Interviewer: The target is pectinesterase inhibitor 9 from Arabidopsis thaliana: TPNRSESDQFIVSSCQTTQYPSLCVHTLSAYATKIRHNNDQDLAQTALIISLARAKSVTIFVAKLTKETPKFKRREYLAIKDCIEVLGNSVDRLAQSVKELARAGHAVASEDFMWKMSNVQTWVSAALTDETTCLDGFSERAMGGKVKRLIRYKVVHVAQVTSNALALVNQFAEKRSVKFP

The starting binder is this nanobody: EVQLVESGGGLVKPGGSLRLSCAASGFSRDPEVRAWFRQAPGKEREFVSAININGATAYADSVKGRFTISRDNAKNSLYLQMNSLRAEDTAVYYCAADEGVVVGPRDPDSWDYWGQGTLVTVSS

Predicted structure:
């Protein structure tokens, strides 16, 4: 079991490179016992798993909310429908990235590692774009009320978590690529 | 209509060089991942090389150091520079593409789009 103090220090220092360092520390510290000291793969893997879980949670939330809300204006309904679709794409891409990152950790050859990490970077970047597309859809539409604020709040959170995960993936790819002969 | 068209094949002596080209057209957006495969008579189609949008590459062990894959995104073209050619390189060379990420680039079943092939013969 990793030393808690060493894992916390590793998380704090690694999170300095992310766009949302305080959020990075907060979300990852709950999993400090699963992150071995100086193990950049554990860090990136955990960050991706958290991002996936949050994206799934938001997708389920938005779907339930649309089902339980008696009326939406046409513009509101279309924005929500578009958002559900792009969040679904984000979930699919994050799920694939979690699997590919795990496979990259077992790569023996530098070319294989670099190919797999490039795939992870592509999927996570696309997932982030999906999440921000949902946010942009709400900004461009005259959506008001509690529903808009709640959906926006949750999606912003997922986008920030995904952004941090991408930064940690990039850090892992950079550090590991230097270690190959 | 999506098309991949290979060119540059021909007859060459052992130790010689050839440069293969593959032009892509008809895609709604430029394919992100490209590859070369080859098929010798009586053999299964085998992986040669792949390149993705970020510039990461993969090569079959049998061609490493002799073949170089590259792409020109402005021309939507893929290239294979083949040096130090050997008789065992004789095959029909196929270009492949995918619009998304390819997990198993060495597996022909991972690729959605294929060209018609160009013949490379390495013979004295």
């Amino acid at each position: 079991t990793p030393n808690r103090s060493e894992s916390d220090q590793f998380i704090v220092s690694s999170c300095q490179t992310t766009q949302y360092p305080s959020l990075c520390v907060h979300t990852l510290s709950a999993y400090a016992t699963k992150i071995r000291h100086n193990n950049d793969q554990d860090l990136a893997q955990t960050a991706l798993i958290i991002s996936l879980a949050r994206a799934k949670s938001v997708t389920i939330f938005v779907a339930k909310l649309t089902k339980e809300t008696p009326k939406f204006k046409r513009r509101e309904y279309l924005a929500i429908k578009d958002c559900i679709e792009v969040l679904g794409n984000s979930v699919d891409r994050l799920a694939q990235s979690v699997k590919e990152l795990a496979r990259a950790g077992h790569a023996v050859a530098s070319e294989d590692f670099m190919w797999k990490m490039s795939n992870v970077q592509t999927w996570v970047s696309a997932a982030l774009t999906d999440e921000t597309t949902c946010l942009d859809g709400f900004s461009e539409r005259a959506m008001g009320g509690k529903v808009k604020r709640l959906i926006r709040y949750k999606v912003v959170h997922v986008a920030q978590v995904t952004s941090n995960a991408l930064a940690l993936v990039n850090q892992f790819a950079e550090k590991r690529s230097v270690k190959f002969p | 209509e999506v098309q991949l068209v290979e060119s540059g094949g021909g007859l060459v002596k052992p130790g010689g060089s050839l440069r293969l080209s593959c032009a892509a057209s008809g895609f709604s957006r430029d394919p992100e991942v490209r590859a070369w495969f080859r098929q010798a008579p009586g053999k299964e189609r085998e992986f040669v090389s792949a390149i993705n949008i970020n510039g990461a590459t993969a090569y079959a062990d049998s061609v490493k150091g002799r073949f170089t894959i590259s792409r020109d995104n402005a021309k939507n073209s893929l290239y294979l520079q083949m040096n130090s050619l050997r008789a065992e390189d004789t095959a029909v060379y196929y270009c492949a593409a995918d619009e998304g990420v390819v997990v198993g680039p060495r597996d022909p079943d991972s690729w959605d789009y294929w060209g018609q092939g160009t013949l490379v013969t390495v013979s004295s």

Designer: All structures and effects discussed here are predictions from a structural model, likely but not verified by measurement.

Interviewer: With residues numbered sequentially along each chain, the first step is A56V/A58R/V103P. What does it do?

Designer: In the binder's CDR2, Ala56 rests on target Trp115, and Ala58 grazes that ring and target Glu111. In CDR3, Val103 lies against target Trp123. The step is predicted to be deleterious, so the start remains the running best. Arg58 gains salt bridges to target Glu111 and Asp112 but sits near the positive Lys116, while binder Asn54 and Val102 lose hydrogen bonds. Those costs may outweigh the gain.

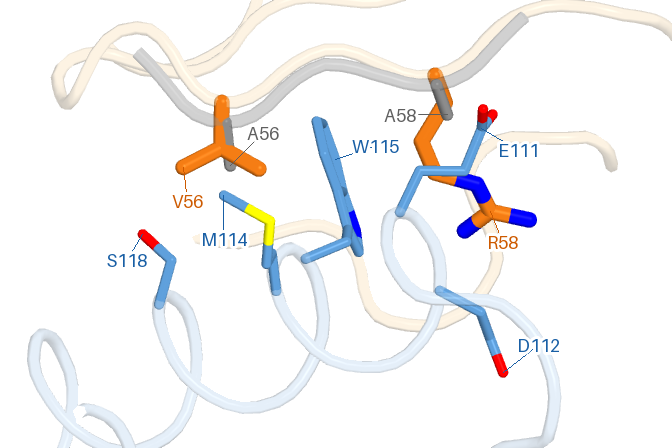
A58R and A56V are shown near target Glu111, Asp112 and Trp115, with old side chains gray, new ones orange and target residues blue. Only one of the repeated predictions is pictured each time, with dashes for its possible hydrogen bonds; the text follows the consensus of the predictions, so the two can differ.

Interviewer: What about T57M/Y59K/P105V?

Designer: Binder Thr57 brushes target Glu111 and Trp115, Tyr59 makes a backbone hydrogen bond with that glutamate, and Pro105 leans on the tryptophan. The prediction is strongly deleterious, with no reliable placement of the binder. Losing the rigid proline may loosen CDR3, though the mutations cannot be separated.

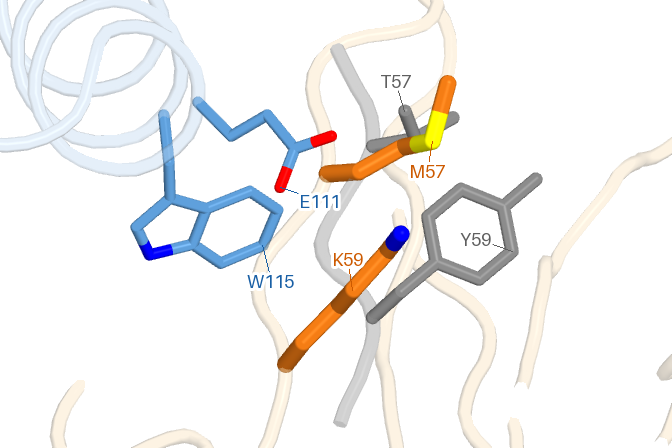
T57M and Y59K appear beside target Glu111 and Trp115.

Interviewer: How does V101P/V103T/D109E fare?

Designer: Binder Val101 covers target Asn119, Thr122 and Trp123, Val103 also meets Trp123, and Asp109 has no lasting contact. This is predicted to be neutral and is not kept. Pro101 and Thr103 preserve the packing, and a new hydrogen bond from binder Glu32 to target Thr122 may offset one lost by binder Asn54.

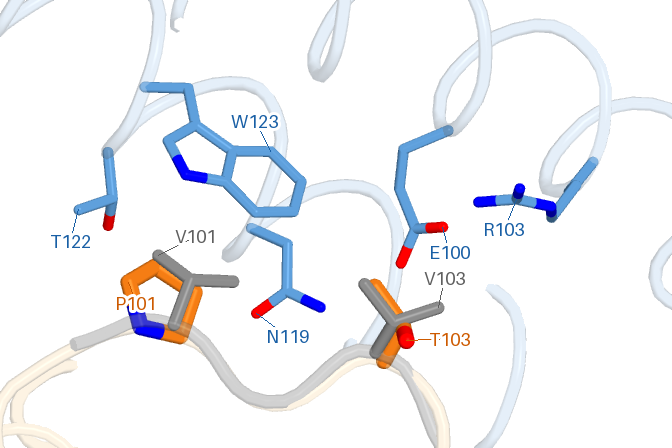
V101P and V103T are drawn with target Asn119, Thr122 and Trp123.

Interviewer: And two aromatics in CDR2, N52Y/A56W?

Designer: Binder Asn52 and Ala56 both sit against target Trp115, and Asn52 hydrogen bonds to target Ser118. The pair is predicted to be highly deleterious. No dependable complex emerges, perhaps because the large rings cannot fit beside Trp115.

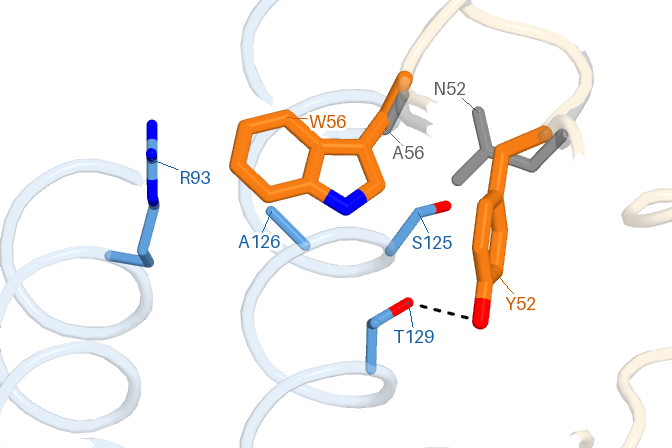
A56W and N52Y are shown with target Arg93, Ser125 and Thr129, the old binder overlaid on the new pose.

Interviewer: What happens with N52E/A56W/V103D?

Designer: This replaces the same CDR2 neighbors of target Trp115, plus the valine on target Trp123. A large deleterious effect is predicted, and the binding mode becomes uncertain. As in the previous step, losing Asn52 or adding bulk at binder position 56 could be responsible.

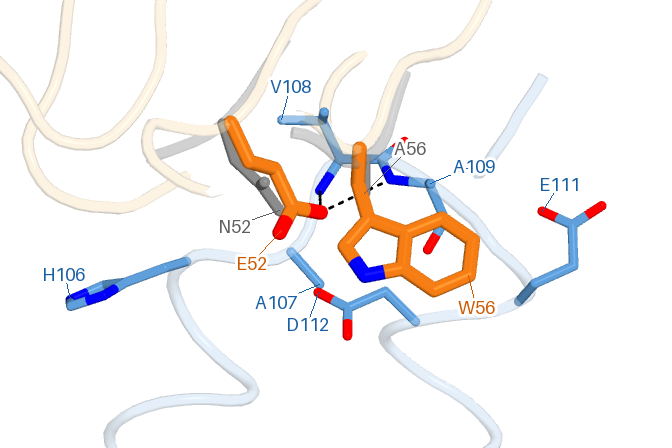
N52E and A56W appear with target His106, Glu111 and Asp112, the old binder overlaid on the new pose.

Interviewer: N52M/T57H/P105M leaves binder Ala56 alone. What follows?

Designer: Binder Asn52 and Pro105 press on target Trp115, which Thr57 only skims. The predicted result is again strongly deleterious, without a settled pose. Methionine cannot reproduce asparagine's hydrogen bond to target Ser118, which may contribute.

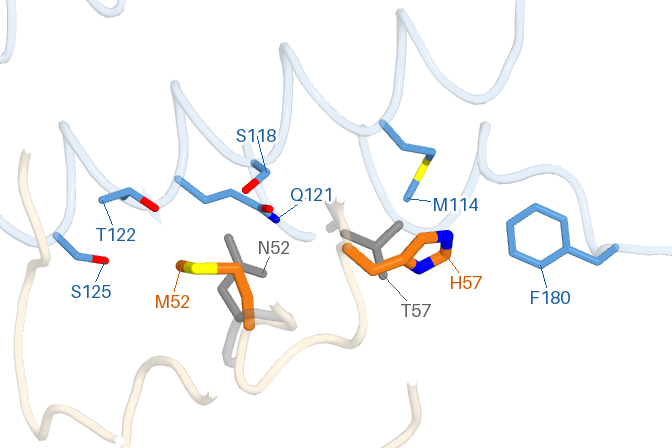
N52M and T57H are drawn with target Met114, Ser118 and Thr122, the old binder overlaid on the new pose.

Interviewer: What does A56V/V101L do?

Designer: Binder Ala56 contacts target Trp115, and Val101 the patch around target Trp123. Enlarging both is predicted to be deleterious. Val56 also reaches target Met114 and Ser118, and Leu101 keeps valine's partners. However, binder Val103 moves from target Trp123 to Arg103, and binder Asn54 loses its bond to the backbone of target Ser118, suggesting a shifted fit.

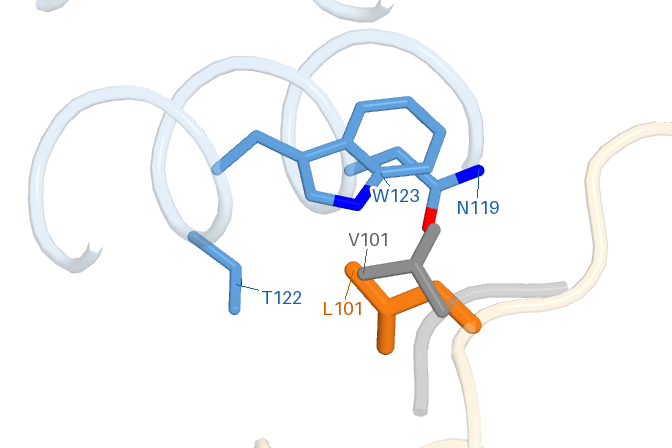
V101L is shown against target Asn119, Thr122 and Trp123.

Interviewer: And that leucine in A58N/V101L?

Designer: Binder Ala58 lightly touches target Glu111 and Trp115, while Val101 lies over target Asn119, Thr122 and Trp123. This combination is predicted to be severely deleterious. The binder has no trustworthy pose, and the contacts do not explain why.

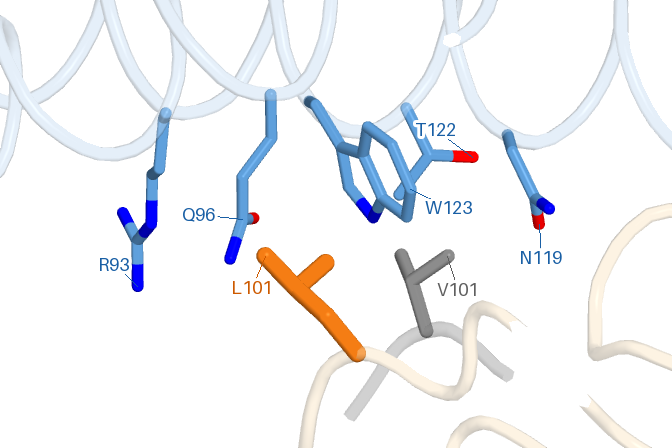
V101L appears with target Arg93, Gln96, Asn119, Thr122 and Trp123.

Interviewer: How about E32T/V101W/V103Y?

Designer: Glu32, in the binder's CDR1, just reaches target Thr122, and both valines meet target Trp123. The model predicts a strongly deleterious change and cannot place the binder reliably. Two aromatics may overcrowd that patch.

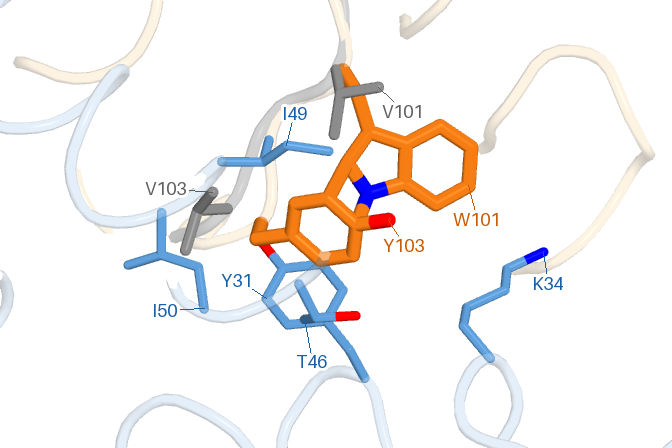
V103Y and V101W are shown with target Tyr31, Lys34 and Ile49, the old binder overlaid on the new pose.

Interviewer: What comes of A56V/V103S/G104E?

Designer: Binder Ala56 rests on target Trp115 and Val103 on target Trp123, while Gly104 has no consistent partner. The step is predicted to be beneficial, and all three mutations enter the running best. Ser103 hydrogen bonds to target Glu100 and, through its backbone, to target Lys116. Glu104 forms a salt bridge with that lysine, despite the nearby negative charge of target Asp112. Val56 touches target Trp115 and Ser118, but it also appears in two deleterious steps, so the new polar contacts seem the likelier explanation.

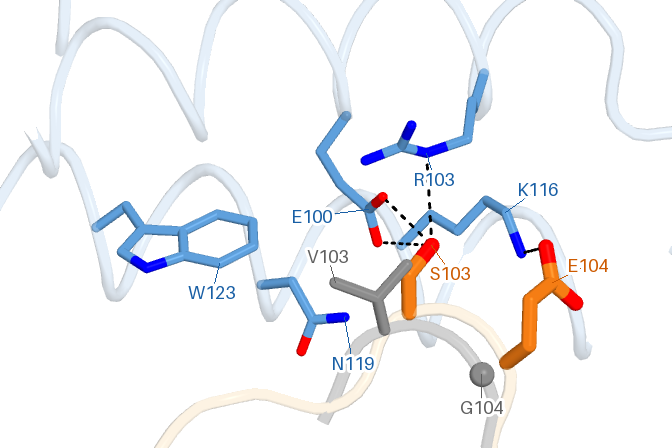
V103S and G104E are drawn with target Glu100, Lys116 and Trp123.

Interviewer: From that design, what does V56Y/T57R/S103D do?

Designer: Binder Val56 lies on target Trp115 and Ser118, Thr57 is peripheral, and Ser103 bonds to target Glu100 and Lys116. Replacing them is predicted to be highly deleterious, leaving the pose unresolved. Aspartate could repel target Glu100, and tyrosine may be too large at position 56.

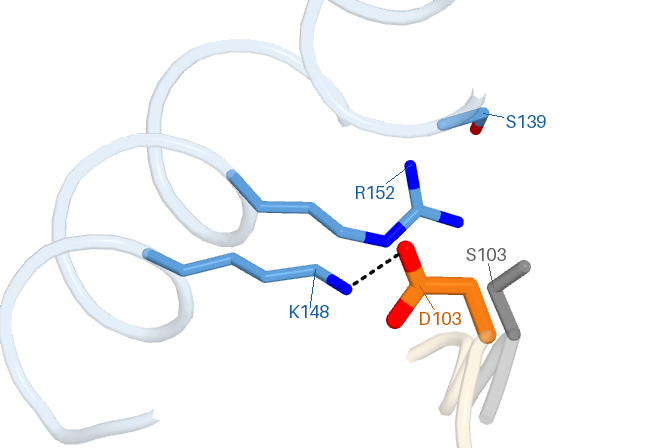
S103D appears with target Ser139, Lys148 and Arg152, the old binder overlaid on the new pose.

Interviewer: And N54S/V102S/P105W?

Designer: Binder Asn54 hydrogen bonds to target Ser118 and Thr122, the Val102 backbone bonds to target Trp115 and Asn119, and Pro105 abuts that tryptophan. The prediction is severely deleterious, with no convincing complex. Each step replacing Pro105 ends this way, hinting that it matters, although it never changes alone.

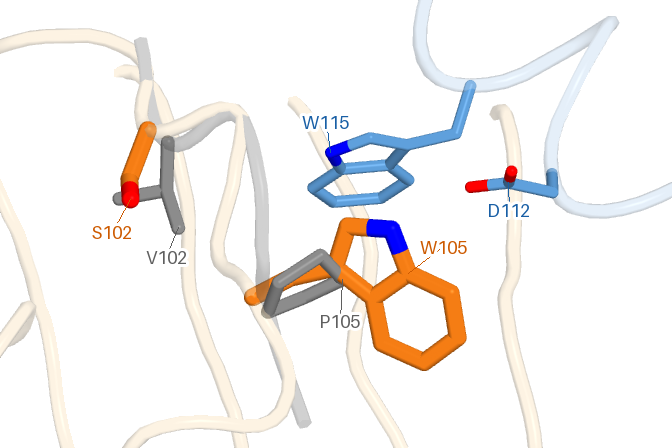
V102S and P105W are shown beside target Asp112 and Trp115.

Interviewer: What is the effect of I51V/N52V/E104T?

Designer: Binder Ile51 grazes target Trp115, Asn52 engages that ring and target Ser118, and Glu104 pairs with target Lys116. This too is predicted to be strongly deleterious. The docking becomes uncertain, plausibly because a hydrogen bond and a salt bridge disappear together.

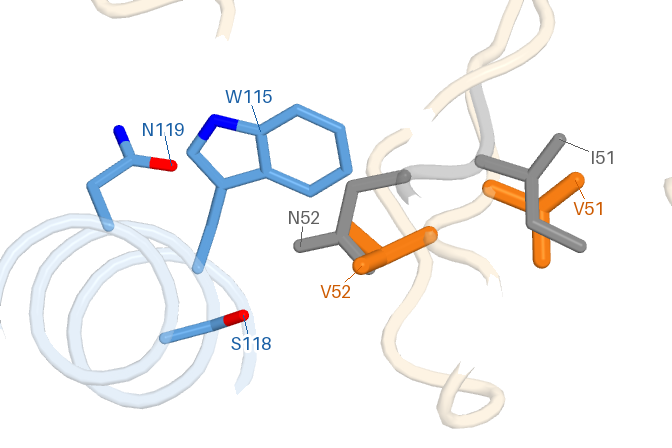
N52V and I51V are drawn with target Trp115, Ser118 and Asn119.

Interviewer: How does E32K/A58Q turn out?

Designer: Binder Glu32 only skims target Thr122, and Ala58 now rests on target Glu111. A beneficial effect is predicted, making this the running best. Gln58 spans target Glu111 and Trp115, whereas Lys32 has no stable contact. The longer glutamine may fill space that alanine leaves open, though the charge reversal could also contribute.

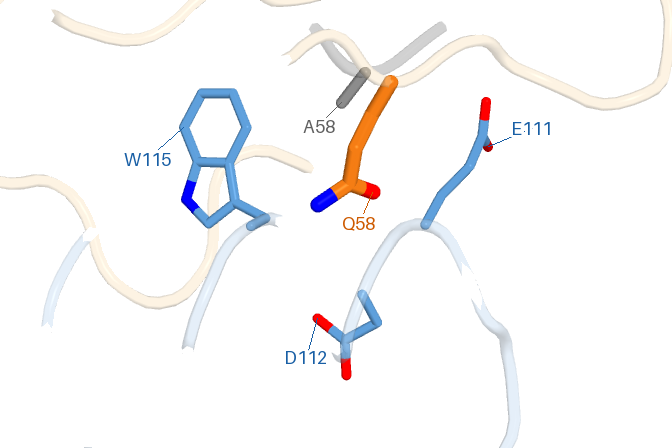
A58Q appears with target Glu111, Asp112 and Trp115.

Interviewer: What about V33A/V101L/P108E?

Designer: Binder Val33 touches target Trp115, Val101 now meets target Asn119 and Trp123, and Pro108 has no regular partner. The step is predicted to be neutral, so the running best stands. Leu101 adds target Thr122 while Ala33 loses the tryptophan, and the two changes may cancel.

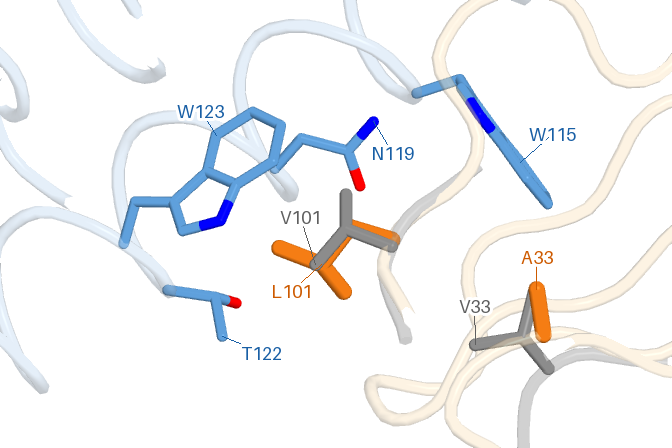
V101L and V33A are shown with target Trp115, Asn119, Thr122 and Trp123.

Interviewer: Where does Q58R/D98S/S103P lead?

Designer: Binder Gln58 lies across target Glu111 and Trp115, Ser103 bonds to target Glu100 and Lys116, and Asp98 makes no sustained contact. The outcome is predicted to be highly deleterious, with no clear binding mode. Proline lacks both serine's hydroxyl and its backbone NH, so it probably cannot maintain those bonds.

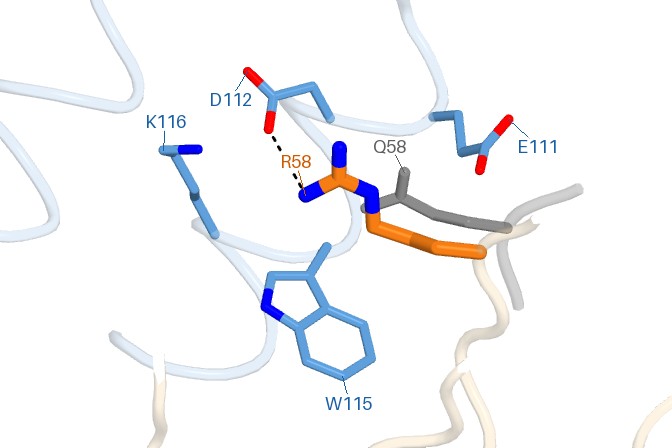
Q58R is drawn with target Glu111, Asp112, Trp115 and Lys116.

Interviewer: And G100E/V101L/D109S?

Designer: Of these binder residues, only Val101 consistently touches the target, at Asn119 and Trp123. The step is predicted to be slightly beneficial and becomes the running best. Leu101 extends to target Thr122, this time with binder Val33 retained, while the binder's new Glu100 and Ser109 find no steady partners. The extra packing may help, but leucine's mixed history suggests that context matters.

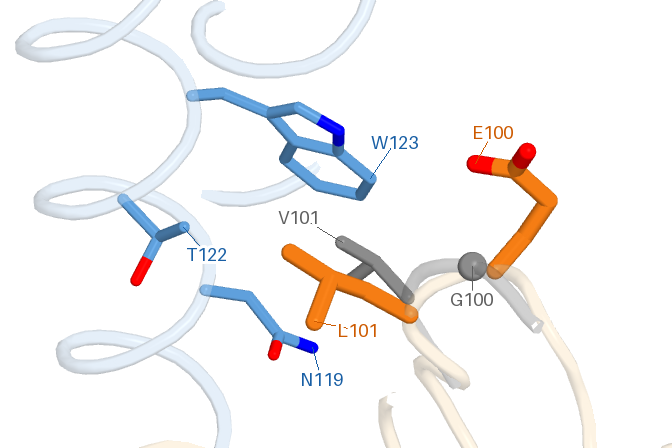
V101L and G100E appear with target Asn119, Thr122 and Trp123.

Interviewer: What does N54Q/Q58R do?

Designer: Binder Asn54 bonds to target Ser118 and Thr122, and Gln58 contacts target Glu111 and Trp115. The prediction is neutral, and neither mutation is kept. Arg58 gains a salt bridge to target Asp112, but Gln54 gives up the hydrogen bonds and binder Arg106 loses its salt bridge to target Glu111, possibly an even trade.

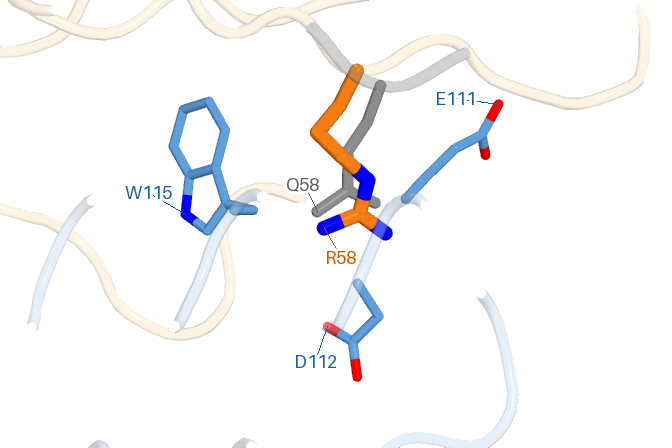
Q58R is shown beside target Glu111, Asp112 and Trp115.

Interviewer: Which design is best overall?

Designer: It carries E32K/A56V/A58Q/G100E/V101L/V103S/G104E/D109S, a set predicted to be strongly beneficial relative to the start, with a confidently modelled interface. Its sequence is: EVQLVESGGGLVKPGGSLRLSCAASGFSRDPKVRAWFRQAPGKEREFVSAININGVTQYADSVKGRFTISRDNAKNSLYLQMNSLRAEDTAVYYCAADEELVSEPRDPSSWDYWGQGTLVTVSS

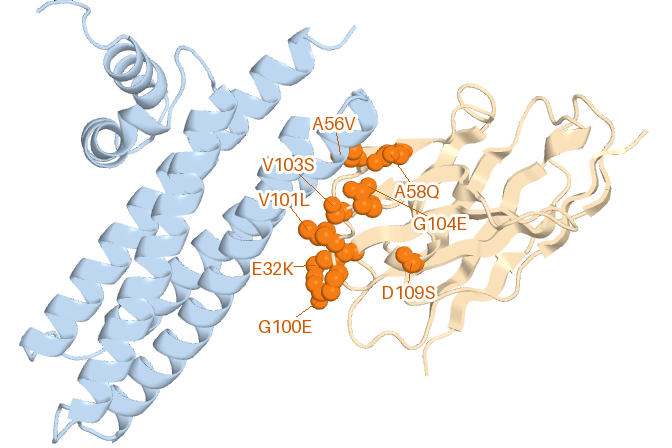
The whole final complex is shown with the target pale blue, the binder pale orange and side chains that differ from the start as orange spheres.

Interviewer: What does this target want from a binder?

Designer: The predictions favor surrounding Trp115, on the target's helical surface, with compact residues: binder Val33, Ala50, Asn52, Val56 and Pro105, joined by the longer Gln58. Binder Asn52 and Asn54 supply short polar side chains for target Ser118, with Asn54 also reaching Thr122. The binder's Val102 backbone bonds to target Trp115 and Asn119, and a medium nonpolar side chain at binder position 101 covers target Trp123.

Around that core, they favor complementary polar groups: binder Ser103 for target Glu100, binder Glu104 for target Lys116, and binder Lys64 and Arg106 for target Glu111. In the binder, they disfavor aromatics at 56, replacing Asn52 or Pro105, and aspartate or proline at 103. Because every step combines mutations, each of these preferences remains an inference.